The target is a YhcG N-terminal domain-containing protein from Bacteroidota: MEVSEDSLFQSIKEIINQSREKVFRIANSTLLLTYWQIGQLIVEDEQKGKERAEYGKYTLKKLSKKLTLEFGKGFDESNLRNMRSFYNIFPIRDAVRHELSWTHYRLLLRQENNQKRIYYLNESIQNNWSSRDLKRQINSLACKSSAKSRH

The starting design is a 67-residue minibinder: SKAETEAEIHRLLAQLAEVIEEVRRAGKVTPANLRRMLRLNKQFFENFAALTGSDEPDESMQRYLTR

A model of the two together, with the target as the first chain:
């Protein structure tokens, strides 16, 4: 059996793809960690401000404007609320994993039931679901009864 | 150029990897590390936007992987 030049090409292509995947994993982990830390700081600031009036909503709007001006897109109020929830619900070890993207976590954060959230988290990792796959799975099950018998 | 953009991505990669390892080992992020990560992330994802045509970081990363 001969080793073809197609085999050499496929080997080189795999090295290039592996290099790009490494870049993606590092970038993804850094983004998640940054968002987790922003969420932590928002929660801590809100706890300090509870002795004063309705602190949270107006602070997020101001923070959103300042972060957007300095660092660009990705810091609208909705995303800041997601970052806050990300910190509250997930430990730092989830913020440094590489299997899931921010879009995965945004979809998981929309789940009101922790058991469903854990289910979709585990299924996404085990089945290598893209964020589009995860969204499809969530939507297909959302039309069914949500009673506790959803197993 | 696209080659220069790819090279910049890899140059920033080492700095991002360093911050991630520091946080992973310590189990926390300092205010100084947060500021450093925000600056590095901005630079990093600006290069992804240039390659992918998307300035949404999450979408841009997905497009980069499938280029």
């Amino acid at each position: 059996m001969e080793v073809s030049e197609d085999s050499l090409f496929q080997s080189i292509k795999e090295i290039i793809n592996q290099s790009r995947e490494k870049v993606f994993r590092i970038a993804n982990s850094t983004l998640l960690l940054t968002y987790w830390q922003i969420g932590q700081l928002i929660v801590e600031d809100e706890q300090k401000g509870k002795e004063r009036a309705e602190y949270g909503k107006y602070t997020l709007k101001k923070l959103s404007k300042k972060l957007t001006l300095e660092f660009g897109k990705g810091f609208d109020e909705s995303n800041l609320r997601n970052m806050r929830s990300f910190y509250n619900i997930f430990p730092i070890r989830d913020a440094v994993r590489h299997e899931l993207s921010w879009t995965h976590y945004r979809l998981l954060l929309r789940q009101e039931n922790n058991q469903k959230r854990i289910y979709y988290l585990n299924e996404s990792i085990q089945n290598n679901w893209s964020s589009r796959d995860l969204k499809r799975q969530i939507n297909s099950l959302a039309c069914k009864s949500s009673a506790k018998s959803r197993h | 150029s696209k080659a220069e953009t790819e090279a910049e991505i890899h140059r920033l990669l080492a700095q991002l990897a360093e911050v991630i390892e520091e946080v992973r080992r310590a189990g926390k992020v300092t205010p100084a590390n947060l500021r450093r990560m925000l600056r590095l992330n901005k630079q990093f994802f600006e290069n992804f936007a240039a390659l992918t045509g998307s300035d949404e970081p999450d979408e841009s990363m997905q497009r980069y992987l499938t280029r």

The site centers on a helical stretch of the target from Ser19 to Leu41, with additional surface at Glu70 to Phe75 and Ser101 to Thr103. Binder helix 1 lies along target Val23, Ile26 and Thr30, helix 2 meets target Thr34, Phe71 and Phe75, and helix 3 covers target Arg20 and Phe24 and reaches Trp102.

All structures and binding effects here are computed predictions, not experimental measurements. Each variant carries one or more swaps and is compared with the template, the best design up to that point.

## Variant 1: Y64Q

The Y64Q swap is strongly disfavored by the calculation. In the template, Tyr64 on binder helix 3 rests against target Arg20 and Val23. With glutamine there, the binder cannot be placed reliably, so no new contacts can be read. An aromatic ring offers a broad face to both arginine and valine, which a smaller, flexible amide probably cannot replace.

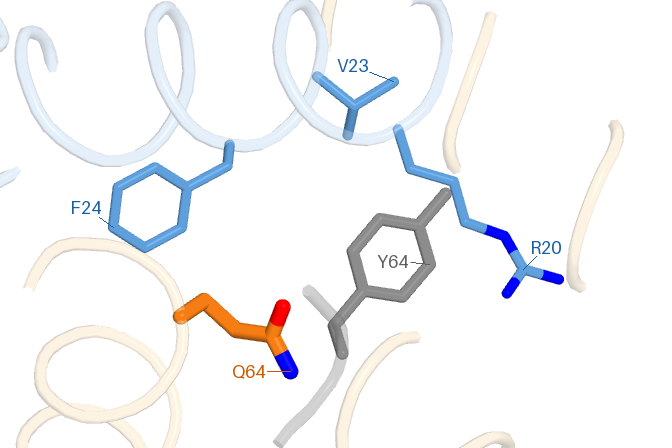
Y64Q is overlaid on the template's pose, with the old side chain in gray, the new one in orange and target Arg20, Val23 and Phe24 in blue. Only one of the repeated predictions is pictured each time, with dashes for its possible hydrogen bonds; a bond that most other predictions lack is treated as absent in the text.

## Variant 2: L65W

The calculation disfavors L65W. Binder Leu65, the next residue along helix 3, contacts target Glu21 and Phe24, whereas the tryptophan variant has no dependable modelled position. The double ring may be too bulky for this spot, although no particular clash can be identified.

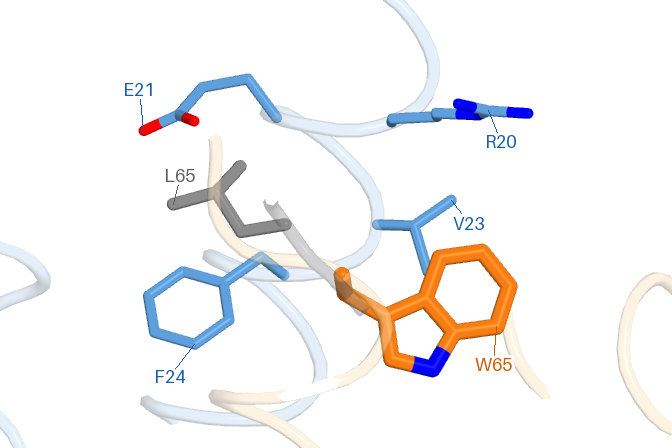
L65W is shown with target Arg20, Glu21, Val23 and Phe24.

## Variant 3: L16A

L16A is favored by the calculation and enters the template. Leu16 on binder helix 1 sits against target Thr30, while alanine only grazes Thr30 and Ile26. Elsewhere, binder Asn41 and Met61 gain contact with target Leu31, and binder Pro57 with target Lys73. Binder Ala17, Ile20 and Leu34 lose their respective contacts with target Ile26, Thr30 and Leu41. Such scattered changes suggest that a smaller side chain lets the whole binder settle differently.

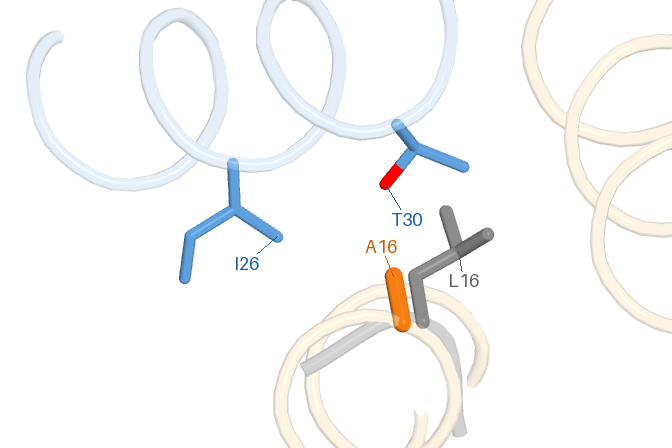
L16A is shown beside target Ile26 and Thr30.

## Variant 4: D58S

The calculation is indifferent to D58S, and the template keeps aspartate. Asp58 on binder helix 3 hydrogen-bonds to target Thr103, and serine does too. Binder Ile20 regains target Thr30, while binder Gln62 loses target Phe24. Since a neutral hydroxyl serves about as well as a carboxylate, the negative charge appears dispensable.

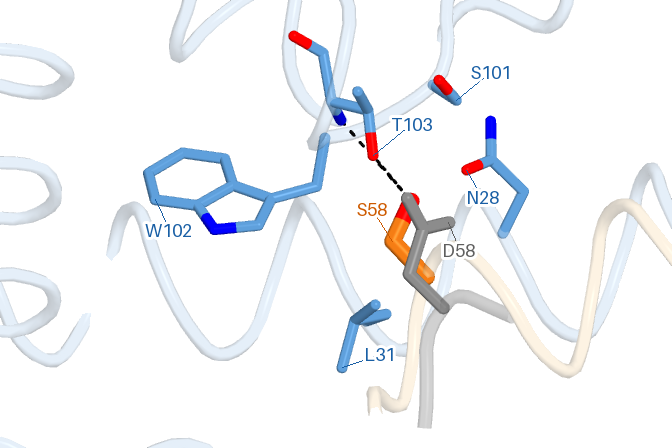
D58S is shown among target Asn28, Leu31, Ser101, Trp102 and Thr103.

## Variant 5: F48I

F48I is disfavored. Phe48 on binder helix 2 reaches target Val23 and Ala27, but isoleucine makes no consistent contact with the target. Helix 3 is affected as well, with binder Met61 losing target Leu31 and binder Gln62 losing target Phe24. Isoleucine is hydrophobic too, but probably too short to span the gap that the ring bridges.

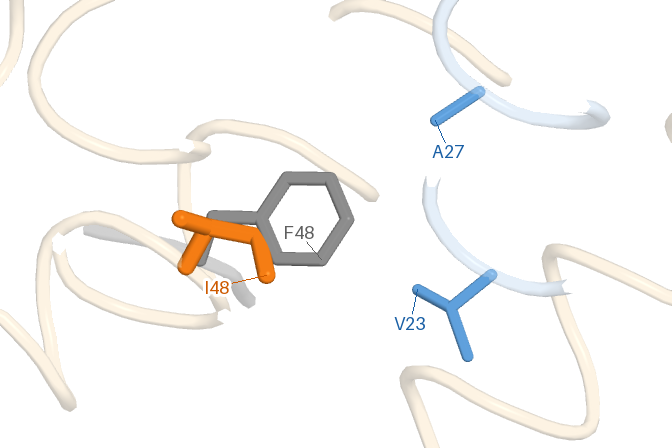
F48I is shown with target Val23 and Ala27.

## Variant 6: Q62R

Q62R makes no appreciable difference and is not kept. Gln62 on binder helix 3 leans on target Phe24, whereas arginine ends up near target Arg132, another positive charge. Any repulsion seems to cost little, perhaps because long, flexible side chains can adjust and water screens their charges.

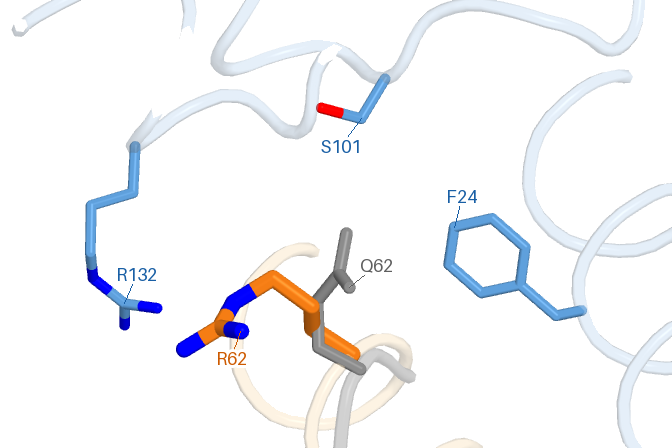
Q62R is shown with target Phe24, Ser101 and Arg132.

## Variant 7: Y64W

Y64W comes out level with the template, so tyrosine stays. Tryptophan preserves the contacts with target Arg20 and Val23 and adds a backbone hydrogen bond to Arg20. Binder Glu6 gains a salt bridge to that arginine, while binder Arg67 loses its backbone hydrogen bond to it and binder Phe48 loses target Val23. Read alongside Y64Q, this suggests that a broad aromatic surface matters more than tyrosine itself.

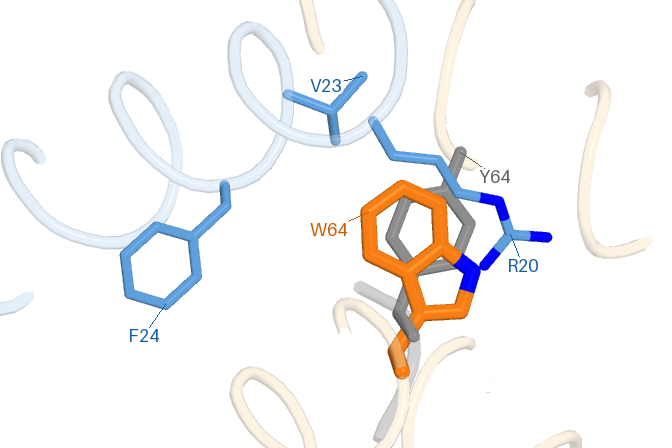
Y64W is shown beside target Arg20, Val23 and Phe24.

## Variant 8: F44M+L65Y

The pair F44M+L65Y is neither favored nor disfavored, and the template is unchanged. On binder helix 2, Met44 keeps the contact that phenylalanine makes with target Ala27 and adds Thr30. Binder Tyr65 meets target Arg20, Glu21 and Phe24, just as leucine does, and a salt bridge appears between binder Arg35 and target Glu70. Both swaps seem tolerated, though a gain from one could mask a loss from the other.

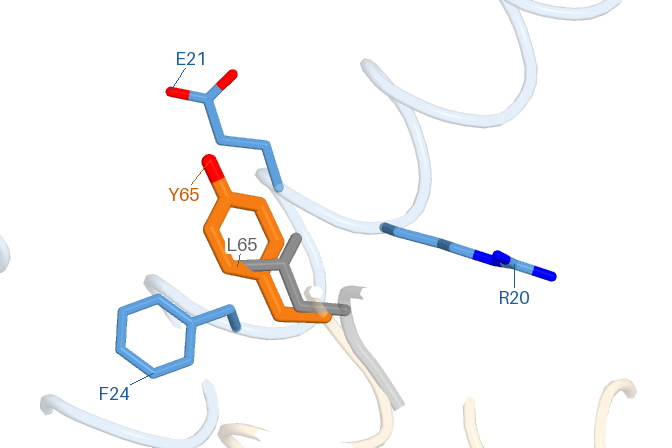
L65Y is shown with target Arg20, Glu21 and Phe24.

## Variant 9: L38Q

The calculation heavily disfavors L38Q. Leu38 on binder helix 2 nestles among target Thr34, Phe71 and Phe75, and the glutamine variant yields no trustworthy arrangement of the complex. The likely reason is that an amide in this largely nonpolar patch must shed water without finding enough hydrogen bonds in return.

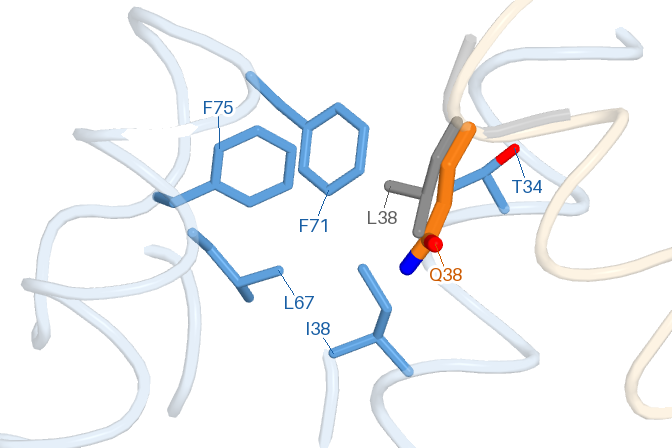
L38Q is overlaid on the template's pose among target Thr34, Ile38, Leu67, Phe71 and Phe75.

## Variant 10: K42R

K42R is neutral in the calculation, and lysine remains. At this position on binder helix 2, either residue hydrogen-bonds to the backbone of target Glu70 and lies against target Phe71. Each has a long stem ending in a hydrogen-bond donor, which plausibly makes them interchangeable here.

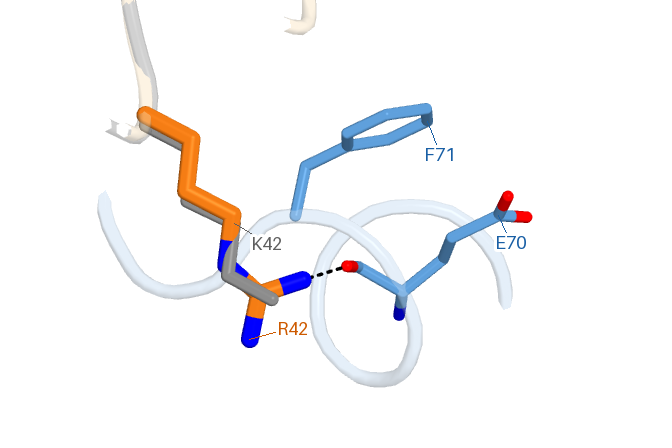
K42R is shown next to target Glu70 and Phe71.

## Variant 11: L38V

The L38V swap is disfavored. Where binder Leu38 reaches target Thr34, Phe71 and Phe75, valine retains only Phe71, and binder Pro57 also loses target Lys73. Valine is nonpolar but one carbon smaller. Together with the larger penalty for glutamine, this implies that the patch calls for both hydrophobicity and reach.

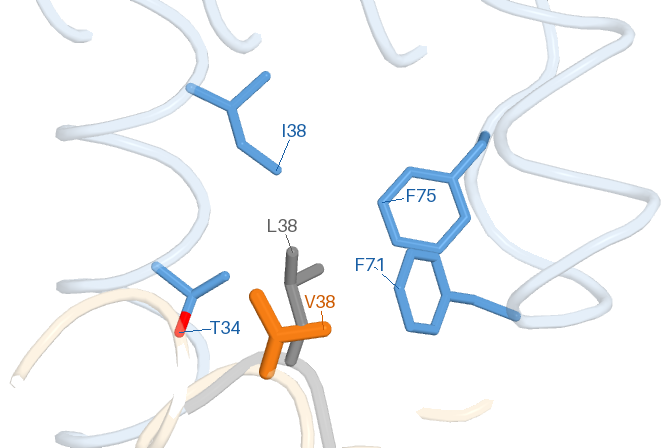
L38V is shown among target Thr34, Ile38, Phe71 and Phe75.

## Variant 12: H10E+Y64F

The calculation disfavors H10E+Y64F. His10 on binder helix 1 brushes target Ser19 and Val23, while glutamate holds no lasting contact. Binder Phe64 keeps target Val23 but loses Arg20, which tyrosine and tryptophan both reach. Removing the tyrosine hydroxyl may therefore matter, but neither swap is tested alone, so the penalty cannot be assigned to either.

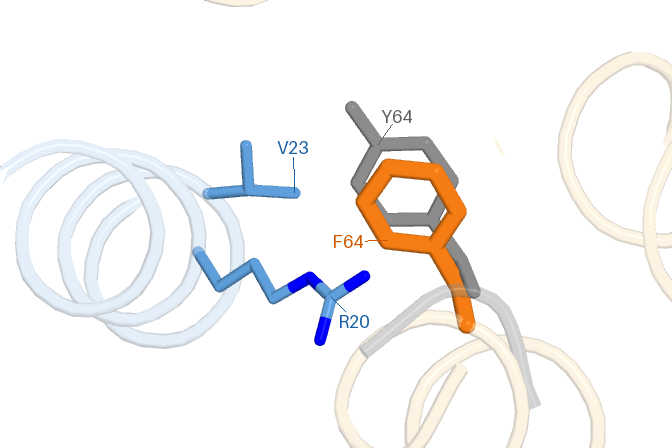
Y64F is shown with target Arg20 and Val23.

## Variant 13: P57L

P57L is disfavored by a wide margin. Pro57, near the start of binder helix 3, contacts target Lys73 in the template, and with leucine the binder's placement becomes uncertain. Proline restricts the backbone and often suits the first turn of a helix, so it may help position helix 3. Leucine's extra bulk is another possible cause.

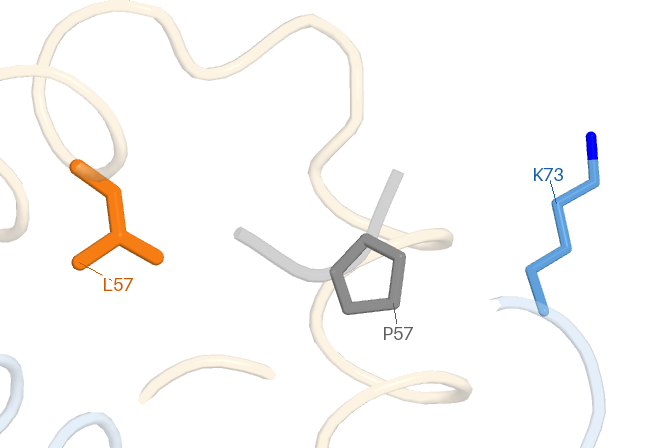
P57L is overlaid on the template's pose beside target Lys73.

## Variant 14: L13A

The calculation strongly favors L13A, which joins L16A in the template. Leu13 on binder helix 1 contacts target Lys22, Val23 and Ile26, and alanine keeps the latter two. Binder Glu6 gains a salt bridge with target Arg20, while binder Leu65 loses its contact with that arginine and binder Arg67 its backbone hydrogen bond to it. Binder Phe48 also loses target Val23.

A methyl group may let helix 1 fit more comfortably against the target helix. The contacts alone do not explain so large a gain, since Y64W brings a similar exchange around target Arg20 without benefit.

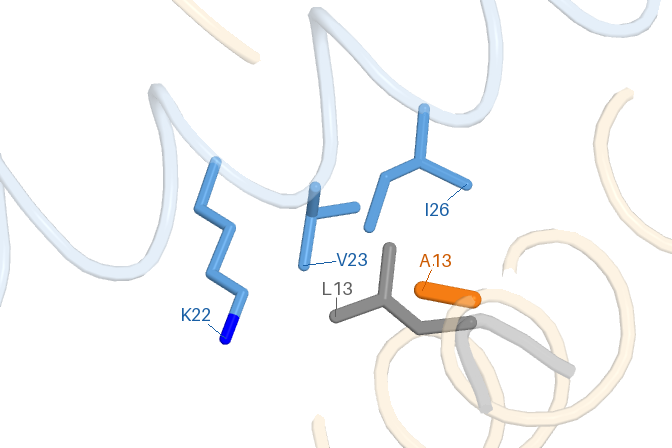
L13A is shown with target Lys22, Val23 and Ile26.

## Variant 15: I20L+R39T

I20L+R39T is favored, and both swaps pass into the template. Ile20 on binder helix 1 contacts target Ser29 and Thr30, while leucine keeps only Ser29. On binder helix 2, residue 39 just skims target Phe71, whether it is arginine or threonine. These contacts offer no clear explanation. Leucine generally suits a helix better than isoleucine, and R39T removes a positive charge, but the benefit can be credited only to the pair.

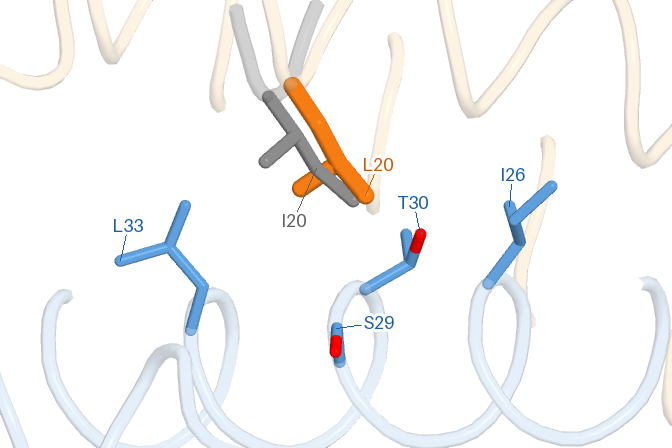
I20L is shown alongside target Ile26, Ser29, Thr30 and Leu33.

## Variant 16: H10R

With H10R the prediction is essentially unchanged, so histidine stays. In the current template, binder His10 hydrogen-bonds to target Ser19 and rests on target Val23. Arginine gives up the bond and keeps only a glancing contact with Val23, which suggests that this hydrogen bond contributes little.

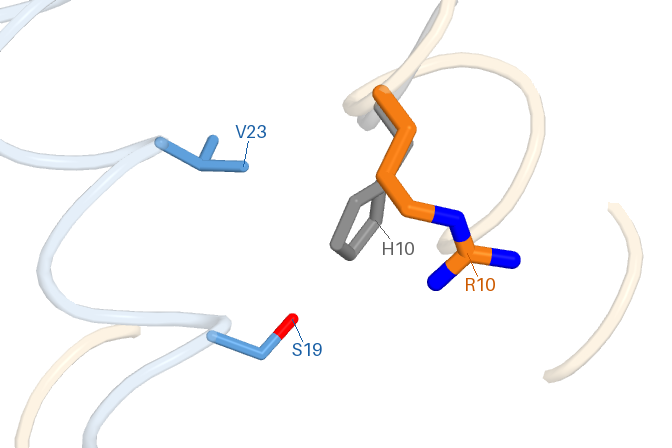
H10R is shown with target Ser19 and Val23.

## The final design and what the target wants

The best design is variant 15, which carries L13A+L16A+I20L+R39T and is strongly favored over the start by the calculation: SKAETEAEIHRLAAQAAEVLEEVRRAGKVTPANLRRMLTLNKQFFENFAALTGSDEPDESMQRYLTR

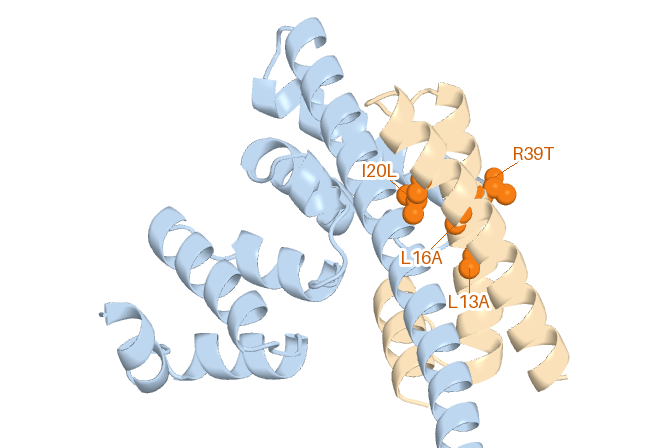
The whole final complex shows the target in pale blue, the binder in pale orange and the side chains that differ from the start as orange spheres.

In this confidently modelled interface, binder positions 38, 48, 57 and 64 appear to carry much of the load. The predictions favor a nonpolar side chain with leucine's reach at 38, against target Thr34, Phe71 and Phe75, and phenylalanine at 48, over target Ala27. They also favor proline at 57, beside target Lys73, and tyrosine or tryptophan at 64, across target Arg20 and Val23. Where binder helix 1 passes target Val23, Ile26 and Thr30, smaller is preferred, with alanine favored over leucine at both 13 and 16. Binder Leu20 and Thr39 are favored as a pair.

Several polar binder positions are more permissive. Lysine or arginine at 42 can bond to the backbone of target Glu70, aspartate or serine at 58 can bond to target Thr103, and arginine at 10 or 62 changes little.

For predicted binding, the swaps to avoid are glutamine at 38 or 64, shorter branched residues at 38 or 48, leucine at 57, tryptophan at 65 and the combination H10E+Y64F. Overall, the calculation favors small side chains in the middle of helix 1, with larger hydrophobic and aromatic ones reaching the target from helices 2 and 3.